# Shaping an antibody against ribosomal protein bS20

The target is bS20, a protein of the small subunit of the bacterial ribosome. Its binding site is mostly helical, mixing small hydrophobic side chains with charged ones, and extends into a loop near the C-terminus.

Target sequence: MANHKSAEKRNRQSQDRRIRNRINRTRMRNAIKAVDAAIVEGSQETAQELLMKAVPVIAKTASKGTIHKKNASRKVSRLTKRVNKMQVVA

Starting antibody Fv: VH: QVQLKESGPGLVAPSQSLSITCTVSGLDMTFETFNWVRQPPGKGLEWLGMIGSFFPPRYNSTLKSRLSISKDNSKSQIFLKMNSLQTIDDARYYCVRIDLDPGYYFYWGQGTLVTVSA VL: QAVVTQESALTTSPGETVTLTCRSSTGAVTEGNYANWVQEKPDHLFTGLIGATSNRNPGVPARFSGSLIGDKAALTITGAQTEDEAIYFCALRIGGLLVFGGGTKLTVL

Predicted starting complex, target first:
Amino acid sequence: MANHKSAEKRNRQSQDRRIRNRINRTRMRNAIKAVDAAIVEGSQETAQELLMKAVPVIAKTASKGTIHKKNASRKVSRLTKRVNKMQVVA
Amino acid sequence: QVQLKESGPGLVAPSQSLSITCTVSGLDMTFETFNWVRQPPGKGLEWLGMIGSFFPPRYNSTLKSRLSISKDNSKSQIFLKMNSLQTIDDARYYCVRIDLDPGYYFYWGQGTLVTVSA
Amino acid sequence: QAVVTQESALTTSPGETVTLTCRSSTGAVTEGNYANWVQEKPDHLFTGLIGATSNRNPGVPARFSGSLIGDKAALTITGAQTEDEAIYFCALRIGGLLVFGGGTKLTVL
Repeated sequence: MANHKSAEKRNRQSQDRRIRNRINRTRMRNAIKAVDAAIVEGSQETAQELLMKAVPVIAKTASKGTIHKKNASRKVSRLTKRVNKMQVVA
Repeated sequence: QVQLKESGPGLVAPSQSLSITCTVSGLDMTFETFNWVRQPPGKGLEWLGMIGSFFPPRYNSTLKSRLSISKDNSKSQIFLKMNSLQTIDDARYYCVRIDLDPGYYFYWGQGTLVTVSA
Repeated sequence: QAVVTQESALTTSPGETVTLTCRSSTGAVTEGNYANWVQEKPDHLFTGLIGATSNRNPGVPARFSGSLIGDKAALTITGAQTEDEAIYFCALRIGGLLVFGGGTKLTVL
């Protein structure tokens, strides 16, 4: 009796966590894609602006446990390097 | 498997408009970037413009007054419209996907031949 | 208006190493130009080879490599094969635009 109810509770919590992680990961991925879109379209000002918005989203994704803190730091560093490689429109 | 297929009119009369559709299969286009490129017979490649998900389309500066690019994610289609065609616009027209993650790769369609006939 | 310049033609032999170059009229080619290499084969078949200077597209043979050499982007074919006879275009991102070179016809004899 008690083991059955505990197993159902753990199953619901596991499913809820999977859904939450998917939502958080999608928000992070969309924020990163927005920066990359600005890079491809050649707008360094827009890319910098979107980078500033993406950094806190990536950090929050780590604080919610969806990704590890070191993974978040790596993503920010790599994204920042991509923005810094841009050619500025003359 | 991602595939790009251009569909166009083949023949266009001078001074008329061109409409080409790129149909994309195997890909959710929501955050993807696409380019239009043409190759006149016996000549090199000319970039026409691009469209992504977050910004207005960008165009080749010498052609931009005649070009319109749009994207319909629900139909998995990208559209090119070009006005006031002349024989100098004879070319094979290509849809090109740029995949930024992981390597900034270009993926090309087969192209569609457009001939401006007198 | 930016111009991207390539050798018009090069000849090599099977097993040889050949290097194609890509120069910008606006200055030295850097990683920020995202040099891209594309192969054209008959009939008007375009295949991406290299993205962002040096990243080989999936499925592209290892004999193809991309780099920066001096002020230019370069495509190197190490151990050229007869099927590598093709026209090779480079593309550079310059000022938010995409600019193609004139193409290099590679003959493998």

Residues are numbered sequentially along each chain, without an antibody numbering scheme. All structures and outcomes here are computed, so treat them as plausible predictions that no experiment has checked. Each design is compared with the baseline, the best one up to that point.

## The loops around the site

Design 1 combines heavy-chain F54V with light-chain G32L/G95I. Heavy-chain Phe54 rests on target Ala34 and Ala37, while the glycines graze target Gln87 and Val89, respectively. What do these mutations do to the strength of the complex?

Prediction: They weaken it, so the baseline stays. No reliable pose emerges, and the loss cannot be assigned to any one mutation.

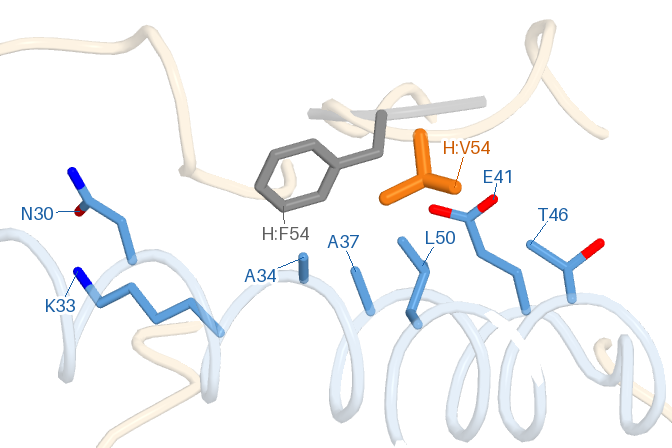
Heavy-chain F54V near target Ala34, Ala37 and Glu41, with the old side chain gray, the new one orange and target residues blue. These views use one predicted model apiece and draw its polar contacts as dashes; the description keeps to bonds found in a majority of the models.

Light-chain Tyr34 lightly brushes target Ile39 and Arg82. Is binding preserved, improved or reduced by Y34A in design 2?

Prediction: Preserved, and the mutation is not kept. Alanine makes no lasting contact, so the ring seems dispensable. Elsewhere, light-chain Glu31 meets target Lys85, and heavy-chain Arg58 stops packing against target Glu41.

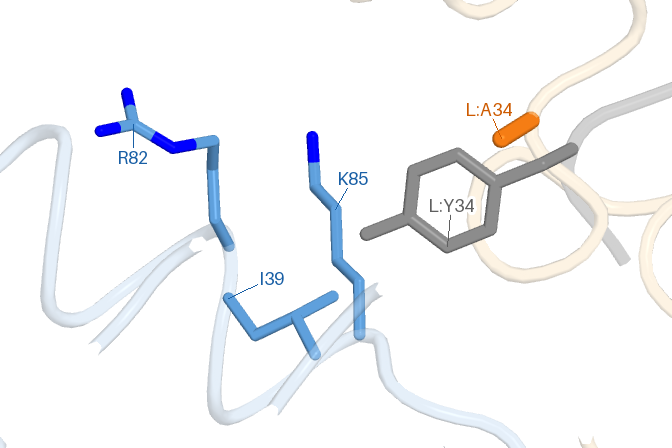
Light-chain Y34A with target Ile39, Arg82 and Lys85.

Design 3 joins heavy-chain L100N to light-chain G32D/Y34F. The leucine lies against target Asp36 and Val40, the glycine skims Gln87, and the tyrosine grazes Ile39 and Arg82. Is this a better, worse or equivalent binder?

Prediction: Equivalent, leaving the baseline unchanged. Asparagine keeps leucine's partners, aspartate reaches target Gln87, and phenylalanine finds no steady contact. Heavy-chain position 100 apparently need not be hydrophobic.

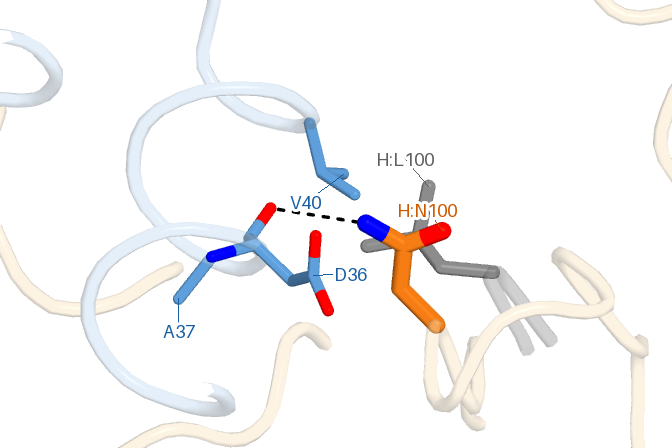
Heavy-chain L100N with target Asp36, Ala37 and Val40.

Light-chain Glu31 only just reaches target Lys85. Is design 4, E31S, a gain or a loss for binding?

Prediction: Seemingly neither, and it is set aside. Serine has no stable partner, suggesting that the opposite charges contribute little. Other contacts may offset each other: light-chain Arg93 releases target Val40, for example, while heavy-chain Arg58 finds target Val89.

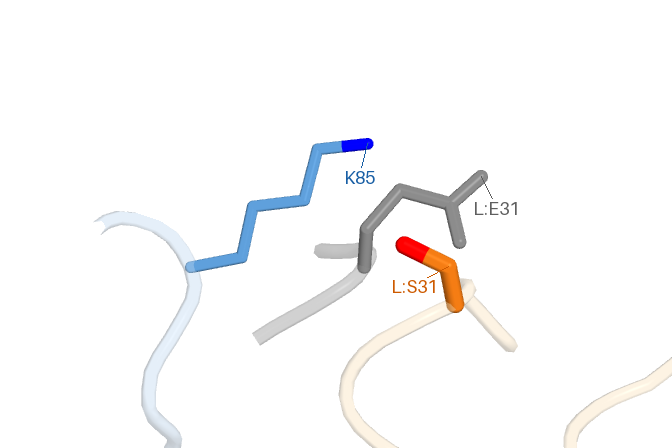
Light-chain E31S with target Lys85.

## The helical face from Asn30 to Glu41

Design 5 makes heavy-chain F31Y, adding a hydroxyl to a ring that sits against target Asn30 and Lys33. How does the strength of the complex respond?

Prediction: Nothing notable happens, and phenylalanine stays. Tyrosine keeps both contacts and adds target Ala34, so the two rings probably do much the same job.

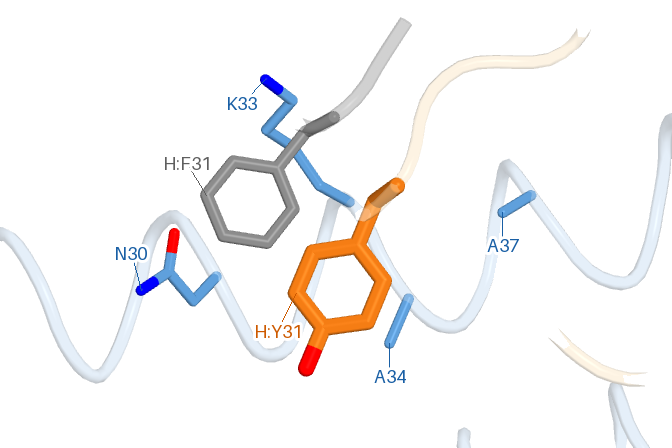
Heavy-chain F31Y with target Asn30, Lys33 and Ala34.

Heavy-chain Tyr104, in CDR-H3, leans on target Val40. Does Y104M in design 6 preserve, improve or reduce binding?

Prediction: Binding is preserved, and the baseline stands. Methionine scarcely reaches target Val40, but other antibody side chains also cover that valine, which may cushion the change.

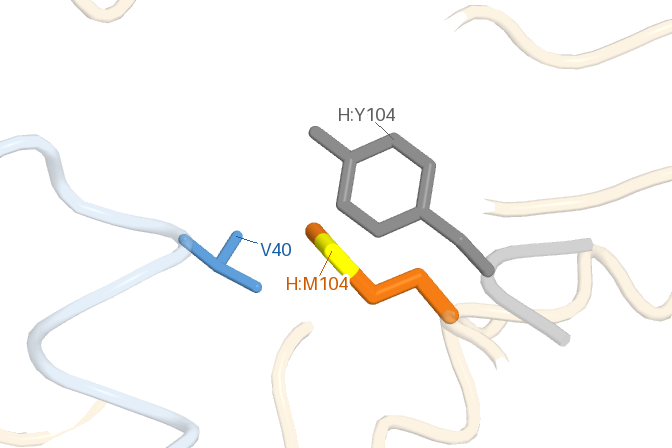
Heavy-chain Y104M with target Val40.

Design 7 pairs heavy-chain F54W with light-chain G32T/G96K. The phenylalanine contacts target Ala34 and Ala37. Light-chain Gly32 brushes target Gln87, and light-chain Gly96 skims target Glu41, Gly42 and Val89. Better binder, worse binder or equivalent?

Prediction: A worse binder, and it is dropped. Its placement is too uncertain for contacts to explain why. All three mutations add bulk, so crowding is one possibility.

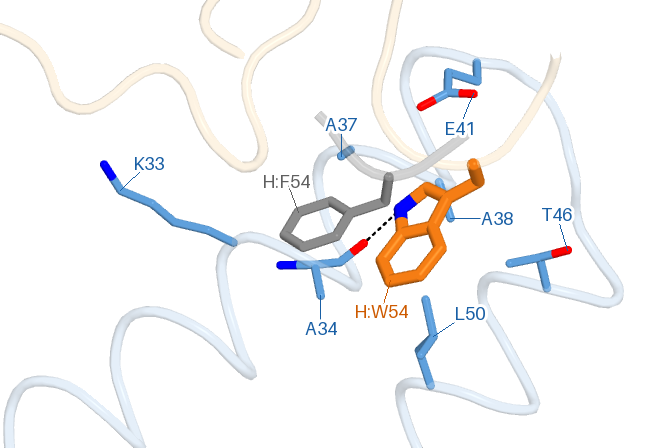
Heavy-chain F54W in design 7, with target Ala34, Ala37, Glu41 and Leu50.

Design 8 makes heavy-chain F54W alone, enlarging the ring over target Ala34 and Ala37. Does binding gain or lose?

Prediction: Seemingly a wash, so phenylalanine remains. Tryptophan keeps both alanines and reaches target Glu41 and Leu50, with its backbone hydrogen-bonding to Glu41. The loss in design 7 therefore probably involves the light-chain mutations, alone or in combination with this one.

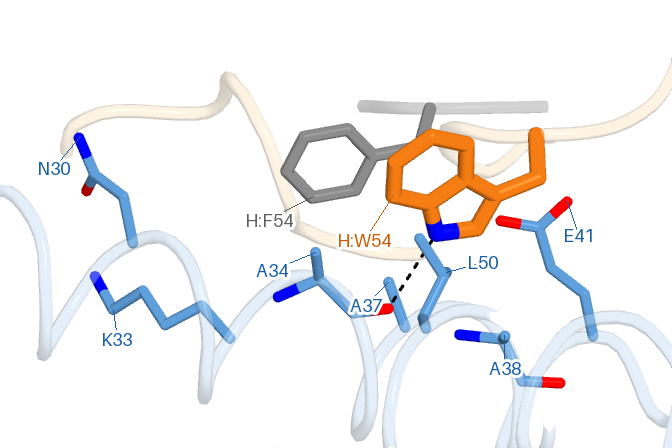
Heavy-chain F54W in design 8, with target Ala34, Ala37, Glu41 and Leu50.

Next door in CDR-H2, heavy-chain Phe55 covers target Ala37, Ala38, Glu41 and Thr46. What does F55M, design 9, do to the strength of the complex?

Prediction: It strengthens it and becomes the baseline. Methionine lies against target Glu41 and Ser43, and its backbone hydrogen-bonds to Glu41. Heavy-chain Phe54 picks up target Thr46, heavy-chain Arg58 shifts its packing from target Glu41 to Val89, and the light-chain Gly32 backbone bonds to target Gln87. A flexible side chain in place of a rigid ring may let the whole antibody settle differently.

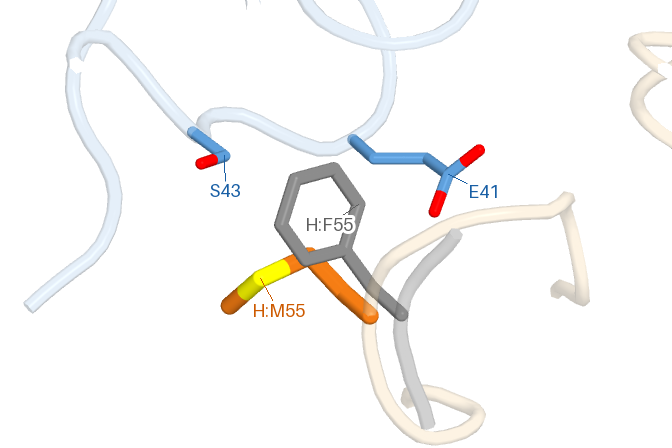
Heavy-chain F55M with target Glu41 and Ser43, the old binder superimposed on the new pose.

## The target's C-terminal loop

Light-chain Ile94 makes glancing contact with target Gln87. Is binding preserved, improved or reduced when design 10 shortens it with I94V?

Prediction: Preserved, with no change of baseline. Valine grazes the same residue, so the extra carbon seems unimportant. Heavy-chain Met50 gains contact with target Glu41, while light-chain Arg93 loses its hydrogen bond to target Val40.

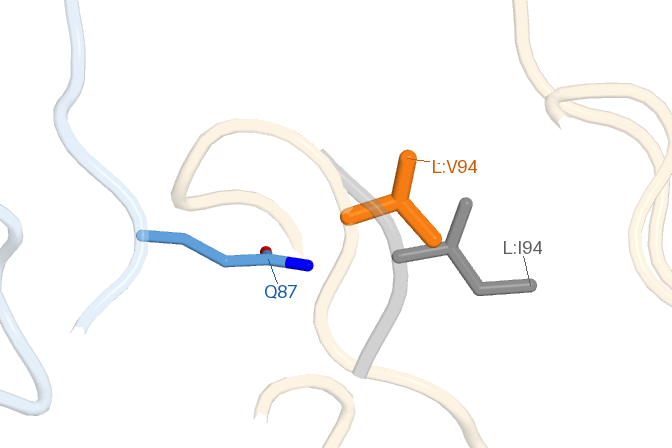
Light-chain I94V with target Gln87.

Design 11 makes light-chain G32L, replacing the glycine whose backbone now bonds to target Gln87. Is the binder better, worse or equivalent?

Prediction: Equivalent, and it is not adopted. Leucine gives up the hydrogen bond and packs against target Lys85, perhaps an even trade. This mutation from design 1 is thus tolerated alone, at least on the present baseline.

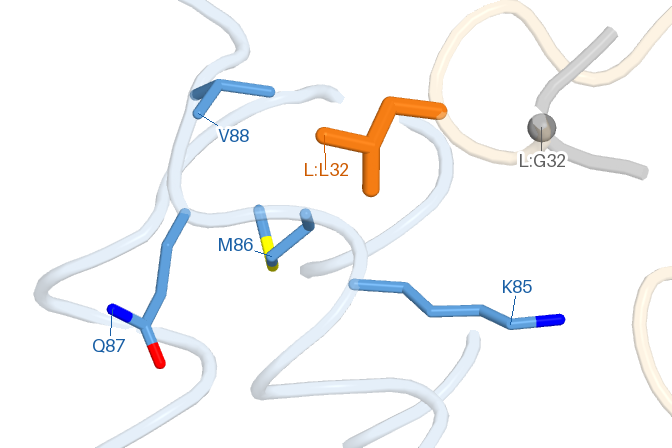
Light-chain G32L with target Lys85 and Gln87.

Heavy-chain Arg58 now rests against target Val89. Would R58Y, design 12, be a gain or a loss for binding?

Prediction: Seemingly a gain, and it joins heavy-chain F55M in the baseline. Tyrosine packs against both target Glu41 and Val89 and hydrogen-bonds to the Glu41 backbone. Light-chain Leu97 also meets target Val89. In this setting, a ring with a polar tip may help bridge the two parts of the site.

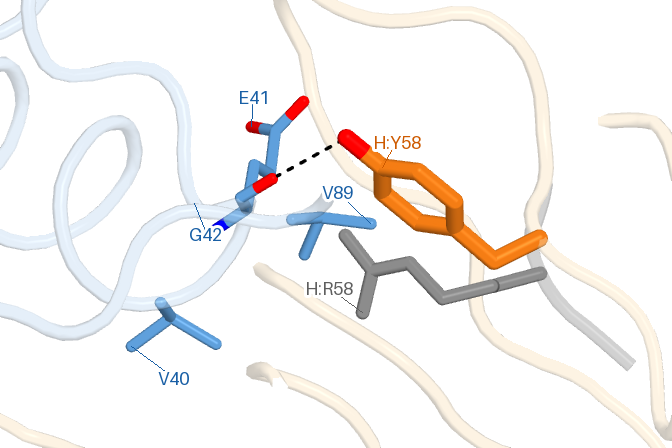
Heavy-chain R58Y with target Glu41, Gly42 and Val89.

## Val40 and the surfaces on either side

Design 13 uses heavy-chain L100G to remove a side chain that touches target Asp36 and Val40. What happens to the strength of the complex?

Prediction: Nothing notable, so leucine stays. The glycine backbone bonds to target Arg82, heavy-chain Ile98 takes up contact with target Val40, and heavy-chain Arg97 no longer sits near the like-charged target Lys33. These shifts may offset the lost packing and a lost bond between light-chain Gly32 and target Gln87.

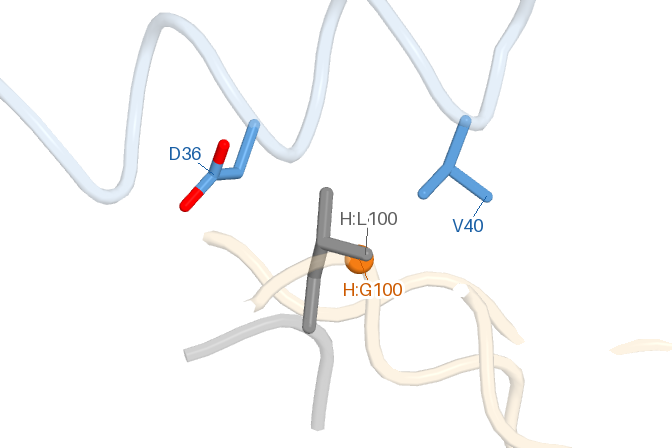
Heavy-chain L100G with target Asp36 and Val40.

Heavy-chain Phe31 now lies against target Lys33 and Ala34. Is binding preserved, improved or reduced following F31L in design 14?

Prediction: Preserved, and the baseline holds. Leucine touches the same two residues, suggesting that this surface accepts a nonpolar side chain with or without a ring.

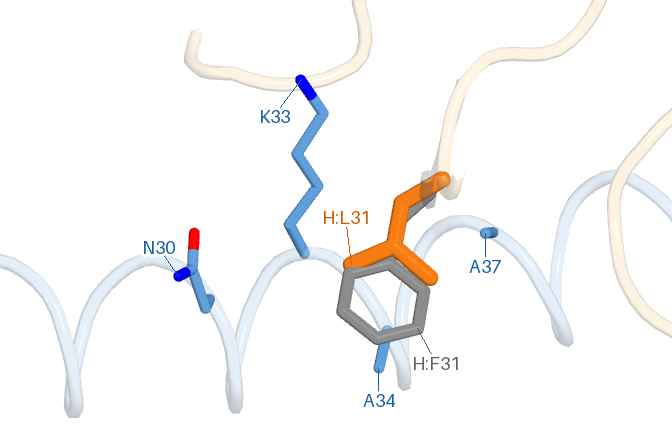
Heavy-chain F31L with target Lys33 and Ala34.

Design 15 combines heavy-chain F31I/I98L with light-chain G32W. The phenylalanine contacts target Lys33 and Ala34, heavy-chain Ile98 just brushes target Val40, and the glycine backbone bonds to target Gln87. Is the result a better, worse or equivalent binder?

Prediction: A better binder, and all three mutations enter the baseline. Heavy-chain Ile31 keeps the old partners, and heavy-chain Leu98 settles onto target Val40 as heavy-chain Thr33 leaves it. Light-chain Trp32 retains the backbone bond and spreads across target Lys81, Arg82 and Lys85. A broad aromatic ring suits such long, positively charged side chains, and closer packing on the valine could also help, but no design separates these contributions.

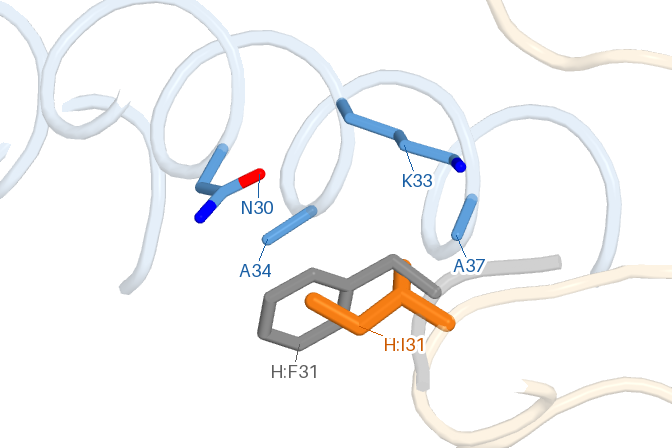
Heavy-chain F31I with target Lys33 and Ala34.

## Around Gln87 and Val89

Heavy-chain Tyr58 spans target Glu41 and Val89 and bonds to the Glu41 backbone. Is reversing it with Y58R in design 16 a gain or a loss for binding?

Prediction: Seemingly neither, and tyrosine is retained. Arginine keeps only target Val89, which light-chain Leu97 releases. The contacts do not explain why undoing an earlier gain costs so little. Perhaps the mutations added since make the bridge less important.

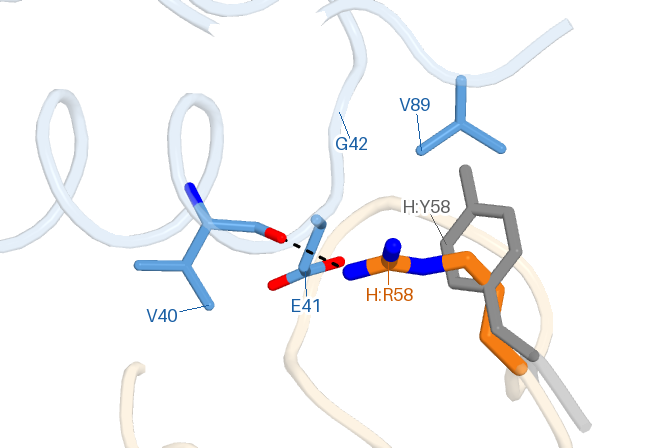
Heavy-chain Y58R with target Glu41, Gly42 and Val89.

Light-chain Gly96, in CDR-L3, hydrogen-bonds through its backbone to target Gln87. What does G96V, design 17, do to the strength of the complex?

Prediction: It weakens it greatly, and glycine stays. There is no trustworthy pose from which to read new contacts. Branched valine may crowd the target's loop or resist a backbone shape that glycine adopts easily.

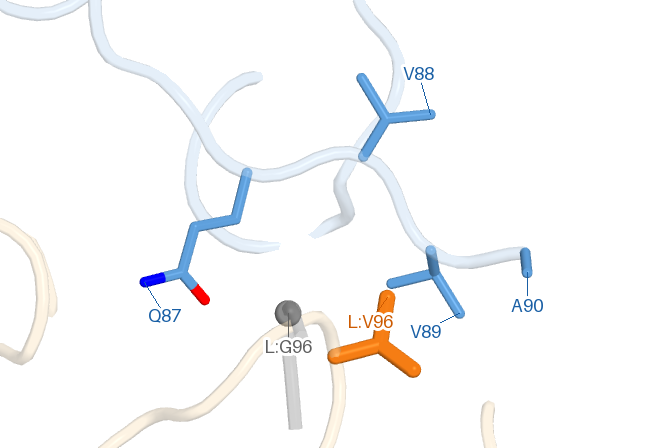
Light-chain G96V with target Gln87, Val88 and Val89, the variant superimposed on the earlier design's pose.

## The whole interface

The best overall is design 15, predicted to bind far better than the starting antibody, with moderate confidence in its modelled interface. It carries heavy-chain F31I/F55M/R58Y/I98L and light-chain G32W.

Its sequence: VH: QVQLKESGPGLVAPSQSLSITCTVSGLDMTIETFNWVRQPPGKGLEWLGMIGSFMPPYYNSTLKSRLSISKDNSKSQIFLKMNSLQTIDDARYYCVRLDLDPGYYFYWGQGTLVTVSA VL: QAVVTQESALTTSPGETVTLTCRSSTGAVTEWNYANWVQEKPDHLFTGLIGATSNRNPGVPARFSGSLIGDKAALTITGAQTEDEAIYFCALRIGGLLVFGGGTKLTVL

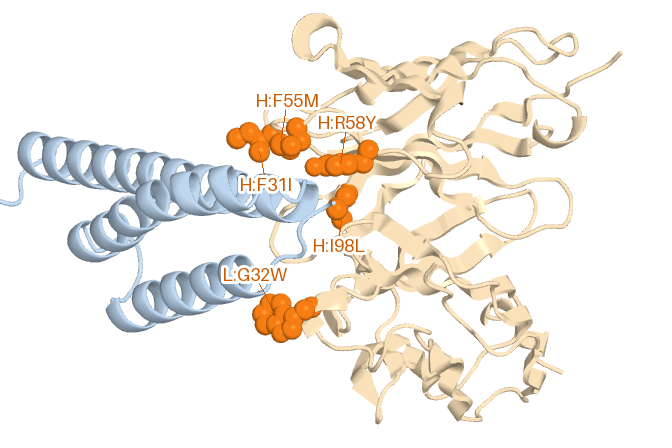
The whole final complex, with the target pale blue, the antibody pale orange and side chains that differ from the start as orange spheres.

The predictions favor nonpolar cover for target Val40 and backbone hydrogen bonds to target Glu41 and Gln87. Heavy-chain Met50, Leu98, Leu100 and Tyr104 surround the valine together with light-chain Arg93. The backbones of heavy-chain residues 53 to 55 hold the glutamate, and those of light-chain residues 32, 93, 95 and 96 hold the glutamine. Heavy-chain Glu32 and Asp101 add salt bridges to target Lys33 and Arg29, respectively, though neither is tested by mutation.

Among side chains, the clearest preference is for flexible methionine over phenylalanine at heavy-chain 55, next to either phenylalanine or tryptophan at 54. Tyrosine at heavy-chain 58 helps in one background and matters little in another. Tryptophan at light-chain 32, facing the target's basic patch, is favored as a package with heavy-chain Ile31 and Leu98. Heavy-chain 31, 100 and 104 and light-chain 31, 34 and 94 tolerate the substitutions tried, and extra contacts alone do not ensure a predicted gain.

The main thing to avoid is bulk in place of the CDR-L3 glycines. Every design that replaces light-chain Gly95 or Gly96 is predicted to bind worse, although only G96V is tested on its own.